Nanobody mutations against YcgL domain-containing protein VP0875

The surface this nanobody covers on VP0875, a YcgL domain-containing protein from Vibrio parahaemolyticus, is a short, largely hydrophobic strand flanked by helices and followed by a proline-rich loop. All structures and binding outcomes here are computed predictions, not measurements.

Target sequence: MLCSIYKSSKKEGTYLYIPKKDDFSQVPDTLMQMFGKPIPVMTIKLDGRKLAQVDIEKVKASLQNDGFFLQVPPPPENLLEKYKEQKAQQKNEQ

Starting nanobody: EVQLVESGGGLVQAGGSLRLSCAASGFTVSNYLMGWYRQAPGKQRVVVASISYNGITLYSNSVKGRFTISRDNAKNTVYLQMNSLKPEDTAVYYCAKSDIYGLGLTPALFDYWGQGTQVTVSS

Predicted complex (target, then binder):
């Protein structure tokens, strides 16, 4: 299965996968508004490949069933840990 | 242990509104892809809405403009606000959590499911 990958102009580290190059007709309008101008990156073949941050079978299912897949960056580990710690401390103070 | 408990379903007349809640435990909802799905009697489970960990939302075309997915991170809870309800919205509504950070609508993206809450919309 081939897919074309685009980088978001508005959301850093965010990538849009679609099954047909330059055909965004299956991508929800609200997603395209938040994503901004798509910046072409590459076209890849998904079959038998490992992606570093997503399960390839989930990406294939999303392309087949939804006509797109949006990849967001993983949460920065240190920032999320610090945010959770700050929230817990703030709950203990009134 | 991941748990998802839906509530807020009920009987409502067409044109009415309901707010569903999904109380989550065993993980932080703001770190993951969360979604709402529904299953009408005799039909397959289908997507309603999803929200990525960084707050990007998607909706099925059948509910767009009428339903809103949101979350309250302090309560570790995901919501579905349902407005302008139609008899076709009658279903059991399920909350779902995915282990991935992406965004999409297909149930194949989701790994954990709640028990469901019944929504019945009378004409």
């Amino acid at each position: 299965m081939l897919c074309s990958i685009y980088k978001s102009s508005k959301k850093e580290g965010t990538y849009l996968y679609i099954p047909k190059k330059d055909d965004f007709s299956q991508v929800p309008d609200t997603l395209m508004q938040m994503f901004g101008k798509p910046i072409p990156v590459m076209t890849i073949k998904l079959d038998g490949r490992k992606l570093a941050q997503v399960d390839i079978e989930k990406v294939k299912a999303s392309l087949q069933n939804d006509g797109f897949f949006l990849q967001v960056p993983p949460p920065p580990e240190n920032l999320l840990e610090k945010y959770k710690e700050q929230k817990a401390q703030q709950k203990n103070e009134q | 242990e991941v748990q998802l408990v839906e509530s807020g379903g009920g009987l409502v007349q067409a044109g009415g509104s309901l707010r569903l809640s999904c109380a989550a435990s065993g993980f932080t909802v703001s770190n993951y892809l969360m979604g709402w799905y529904r299953q009408a009697p005799g039909k397959q489970r289908v997507v309603v809405a999803s929200i990525s960990y960084n707050g990007i939302t998607l909706y099925s075309n059948s509910v767009k403009g009428r339903f809103t997915i949101s979350r309250d991170n302090a309560k570790n809870t995901v919501y579905l606000q349902m407005n302008s309800l139609k008899p076709e919205d009658t279903a059991v509504y399920y909350c779902a959590k995915s282990d991935i950070y992406g965004l999409g609508l297909t149930p194949a993206l989701f790994d954990y499911w709640g028990q469901g809450t019944q929504v019945t919309v009378s004409s």

Numbering runs sequentially along each chain and follows no antibody scheme. Every mutation is in the binder, and each mutant is compared with the baseline, the best design so far.

In CDR3, the backbone of L105 hydrogen-bonds to target D66. What does L to W at position 105 do?

Result: The mutant ranks about the same, and the baseline stays. Tryptophan keeps the bond and reaches target P28, to no evident benefit.

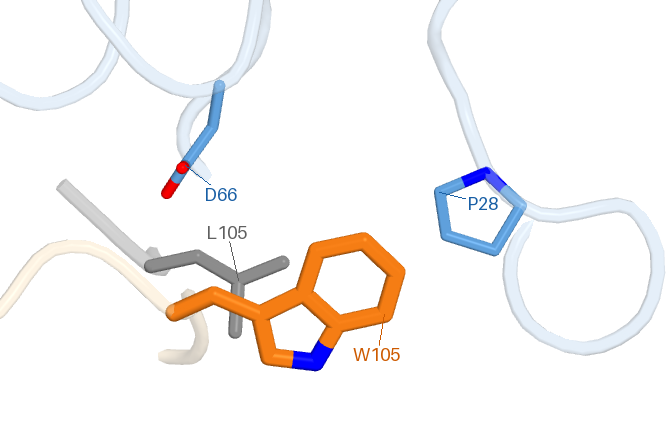
L to W at position 105 near target P28 and D66, with the old side chain gray, the new one orange and target residues blue. Throughout, dashed lines are the polar contacts of just the one model drawn; a bond that most other predictions lack is treated as absent in the text.

Also in CDR3, L109 rests against target K58 and F69. How does L to E at position 109 fare?

Result: It is predicted to impair binding severely and is dropped. The glutamate cannot be placed reliably. Despite the nearby lysine, a charge probably suits this nonpolar contact poorly.

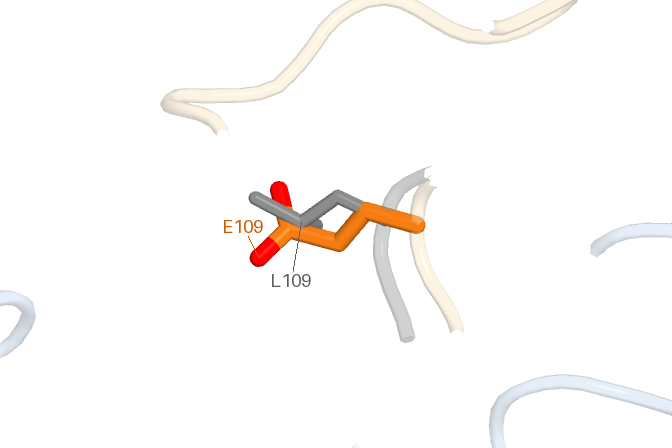
L to E at position 109, with the old binder overlaid on the new pose and no target residue near enough to draw.

In CDR2, Y53 touches target V72, P73 and P75 and hydrogen-bonds to the P73 backbone. What follows from Y to F at position 53?

Result: Predicted binding hardly changes, so tyrosine stays. Phenylalanine loses the hydrogen bond but keeps the ring contacts and adds target P74, which may compensate.

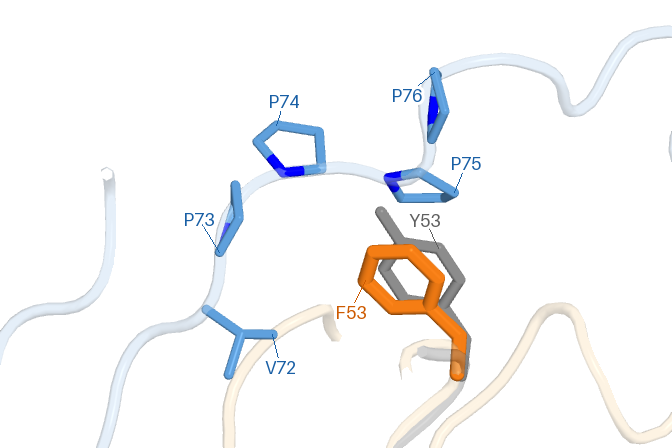
Y to F at position 53, overlaid beside target V72 through P76.

The binder's I56, in CDR2, lies against target M34. What is the effect of I to D at position 56?

Result: This mutant ranks worse and is set aside. Aspartate still meets M34 and forms a salt bridge with target K11, but that probably does not repay the cost of putting a charge against methionine.

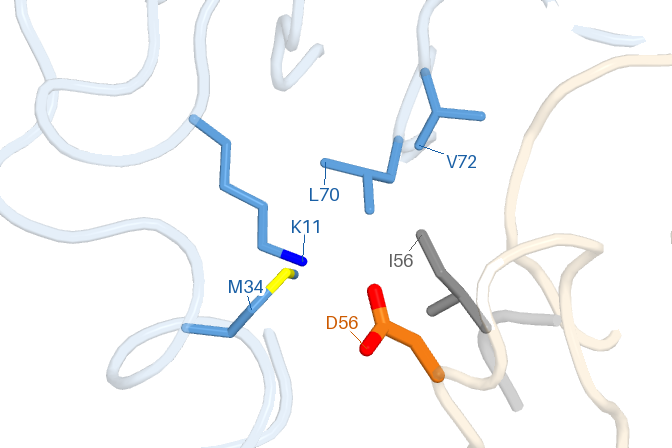
I to D at position 56, with target K11, M34, L70 and V72.

CDR3 residue I100 contacts target K58 and F69. How does I to Y at position 100 compare?

Result: The two rank about level, and isoleucine remains. Tyrosine keeps K58 and trades F69 for target D55, apparently an even exchange overall.

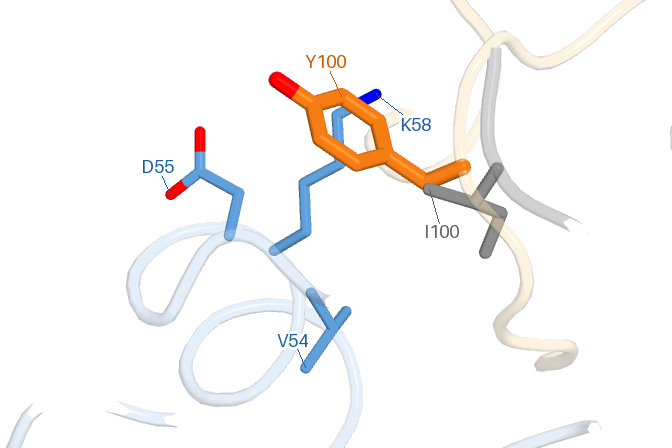
I to Y at position 100, overlaid near target V54, D55 and K58.

The ring of binder Y53 lies along the target's proline-rich loop, its hydroxyl bonded to the P73 backbone. What happens with Y to N at position 53?

Result: The mutation is predicted to strengthen binding greatly, giving a new baseline. Asparagine bonds to the same backbone without the ring contacts, while binder N31 now meets target P75 and binder N54 meets target V72. Since phenylalanine makes little difference, the likely gain is a smaller side chain that retains the bond and lets its neighbors approach.

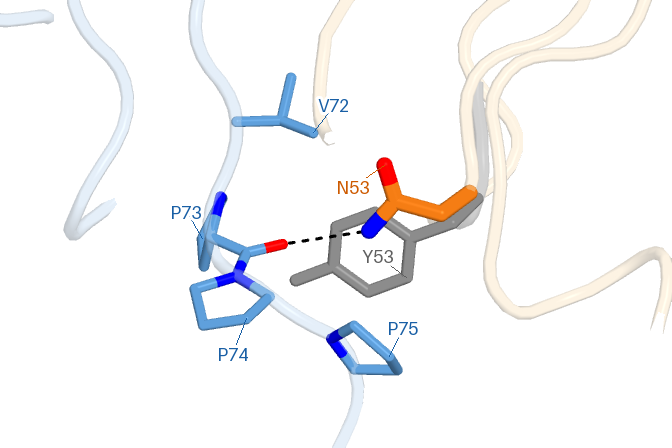
Y to N at position 53, overlaid beside target V72 through P75.

In CDR3, A108 only grazes target K58, A61 and N65. What does A to S at position 108 do?

Result: It ranks worse and is not kept. Serine grazes the same residues, so the contacts do not explain the decline.

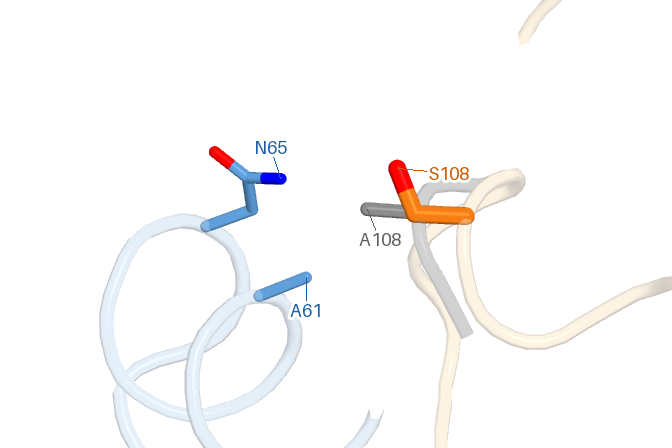
A to S at position 108, near target A61 and N65.

CDR1 residue T28 has no lasting contact with the target. How does T to Y at position 28 fare?

Result: The ranking is essentially unchanged, as is the baseline. Tyrosine reaches target E81, but binder N31 and Y101 lose touch with target P75, perhaps offsetting any gain.

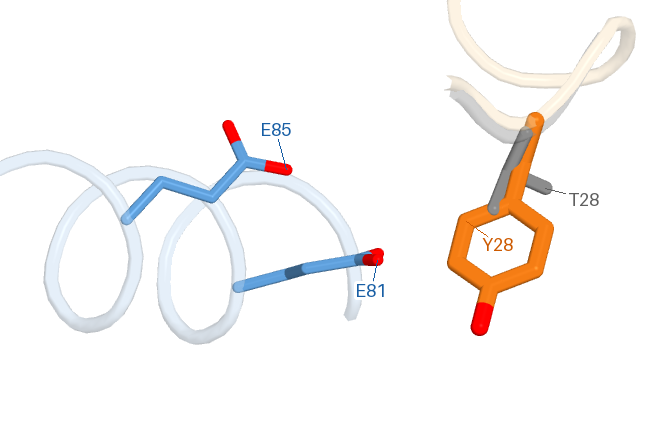
T to Y at position 28, with target E81 and E85.

Nearby in CDR1, Y32 also lacks a consistent target partner. What comes of Y to H at position 32?

Result: A slight improvement in binding is predicted, and the mutation joins the baseline. Histidine has no regular partner either, but binder S52 now touches target V72, and binder Y101 forms a backbone-to-backbone hydrogen bond with it. The benefit may therefore be indirect.

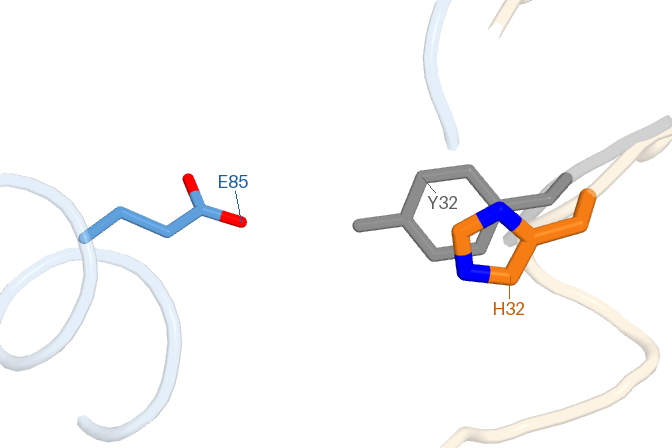
Y to H at position 32, with target E85.

In CDR3, G104 sits just within reach of target D66 and F68. What is the effect of G to F at position 104?

Result: The mutant ranks far worse, so glycine stays. The ring meets target F69, but binder S52 loses target V72, and binder L58 loses target L31 and F68. The loop probably needs glycine's small size or backbone freedom here.

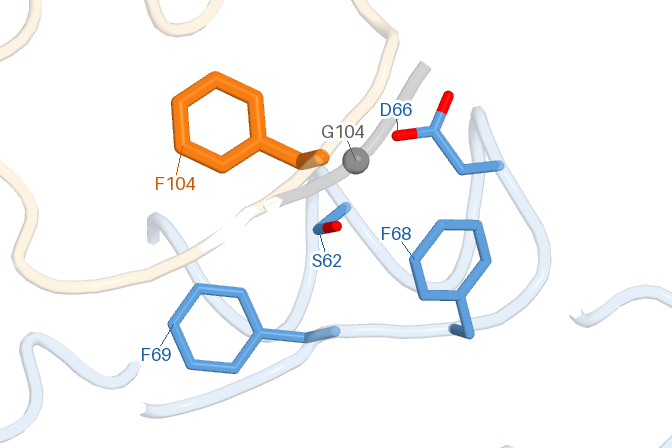
G to F at position 104, among target S62, D66, F68 and F69.

Binder P107, in the same loop, makes no sustained target contact. What happens with P to A at position 107?

Result: This is predicted to improve binding and is carried forward. Alanine makes no sustained contact either, but neighboring T106 gains target A61 and exchanges its packing against target D66 for another hydrogen bond to it. Removing proline's constraint may let the threonine settle better.

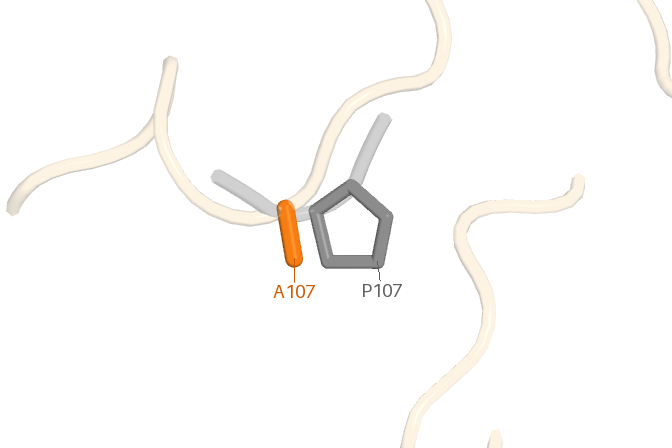
P to A at position 107, with no target residue near enough to draw.

Binder L109 lies against target K58 and F69, and its backbone now bonds to K58. How does L to Y at position 109 compare?

Result: Binding is predicted to weaken, and leucine is retained. Tyrosine keeps those contacts and adds a hydrogen bond to target S62, but binder T106 loses its backbone bond to target D66. Taken with the glutamate mutant, this suggests a site suited to a medium-sized nonpolar side chain.

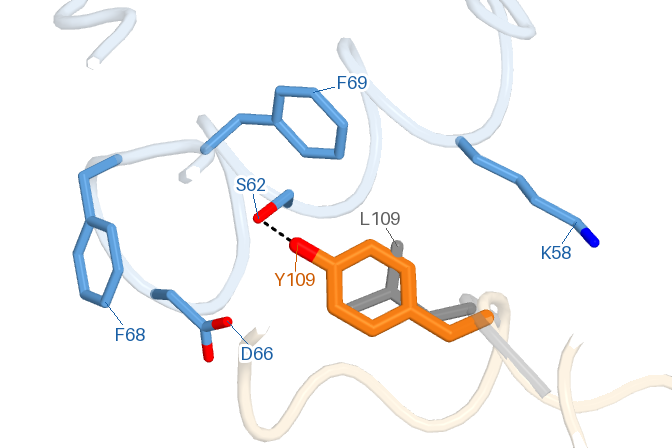
L to Y at position 109, with target K58, S62, D66, F68 and F69.

In CDR1, N31 touches target P75. What does N to L at position 31 do?

Result: It ranks about level and is not adopted. Leucine keeps P75 and adds target E85, so this position seems tolerant of either side chain.

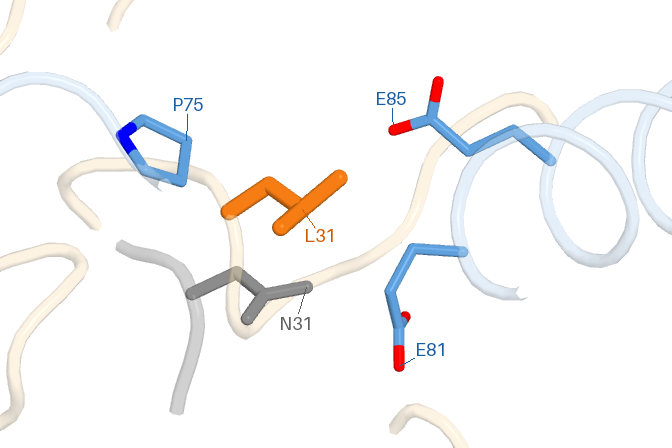
N to L at position 31, near target P75, E81 and E85.

CDR3 residue Y101 covers target V72, P74 and P75 and pairs its backbone with that of V72. What follows from Y to F at position 101?

Result: Little change in binding is predicted, and the baseline holds. Phenylalanine preserves all these contacts and adds target N78, suggesting that the hydroxyl is dispensable.

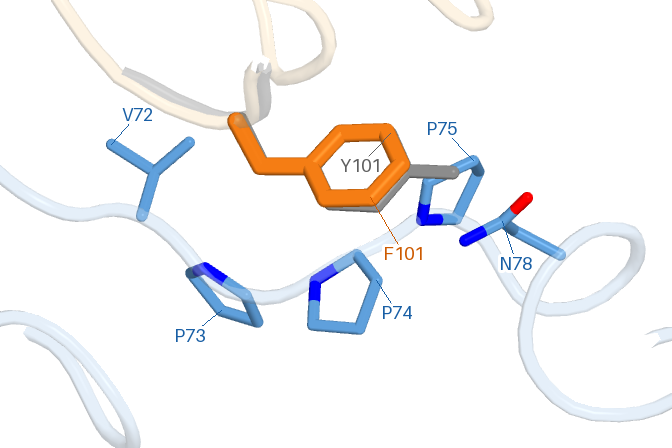
Y to F at position 101, beside target V72 through P75 and N78.

Binder L103 nestles against L70 in the target strand, and their backbones share a hydrogen bond. How does L to Y at position 103 fare?

Result: It is predicted to weaken binding sharply and is discarded. Tyrosine keeps both interactions and reaches target L31 and V72, but binder S52 and Y101 no longer rest against V72, and binder L58 leaves target F68. The larger ring probably crowds its neighbors.

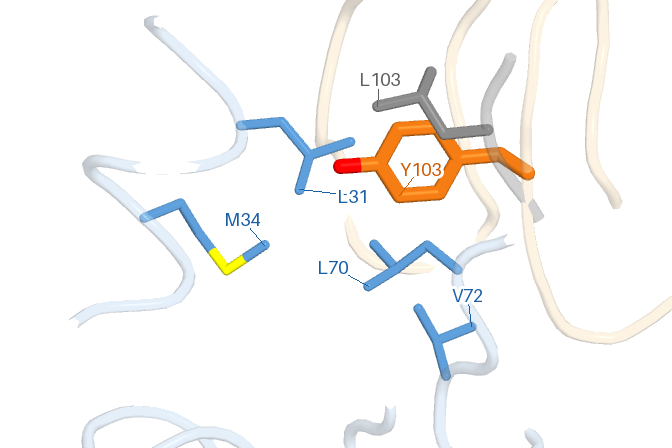
L to Y at position 103, among target L31, M34, L70 and V72.

With H32 and A107 in the baseline, binder A108 lightly brushes target K58 and A61. What does A to S at position 108 do in this setting?

Result: The mutant ranks about the same, and alanine stays. Serine makes the same faint contacts. Its earlier penalty may depend on the surrounding sequence, though the contacts do not show how.

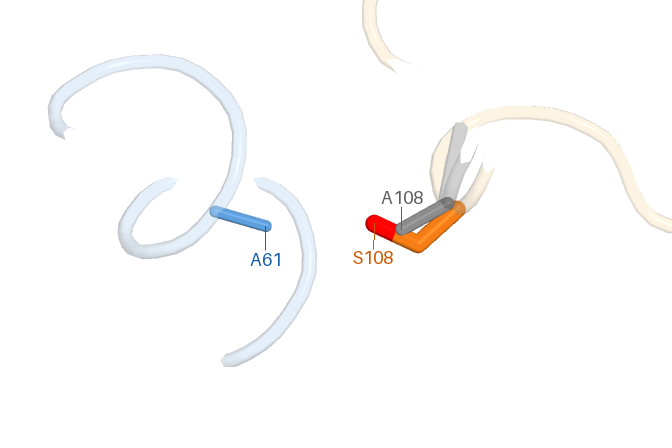
A to S at position 108, near target A61.

Binder T106 sits against A61, S62 and N65 of a target helix, bonding to target D66 through both backbone and side chain. What comes of T to R at position 106?

Result: It ranks far worse, leaving the baseline unchanged. Arginine forms a salt bridge with D66 and bonds to the N65 backbone, but gives up A61 and S62, while binder L109 loses target F69. Threonine's compact fit seems to matter more than a charge pair.

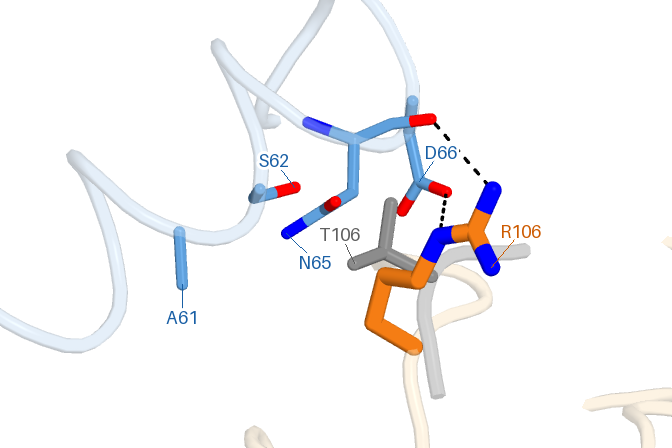
T to R at position 106, with target A61, S62, N65 and D66.

The best design combines Y to N at position 53, Y to H at position 32 and P to A at position 107. It ranks far better than the start, and its interface is predicted with confidence.

Final nanobody: EVQLVESGGGLVQAGGSLRLSCAASGFTVSNHLMGWYRQAPGKQRVVVASISNNGITLYSNSVKGRFTISRDNAKNTVYLQMNSLKPEDTAVYYCAKSDIYGLGLTAALFDYWGQGTQVTVSS

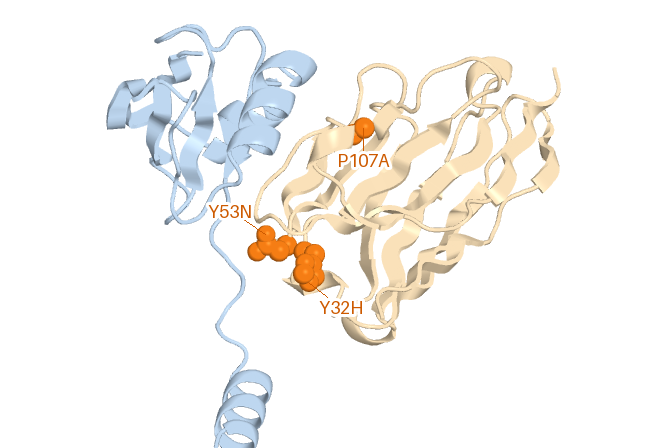
The final complex, with the target pale blue, the binder pale orange and the side chains that differ from the start as orange spheres.

The predictions favor an interface carried mainly by CDR3. Binder L103 and Y101 pair their backbones with target L70 and V72, with leucine preferred at 103 and either tyrosine or phenylalanine serving at 101. Glycine suits 104, compact threonine fits the helix at 106, and leucine at 109 covers target K58 and F69. Binder D111, never varied, forms a salt bridge with K58. In CDR2, the predictions favor a small hydrogen-bonding residue at 53 and a nonpolar one at 56. Histidine at 32 and alanine at 107 appear to help indirectly.

They disfavor acidic residues at the nonpolar contacts of positions 56 and 109, and extra bulk at 103, 104, 106 and 109. On this surface, a new contact or salt bridge is not expected to pay when it unseats the residues around it.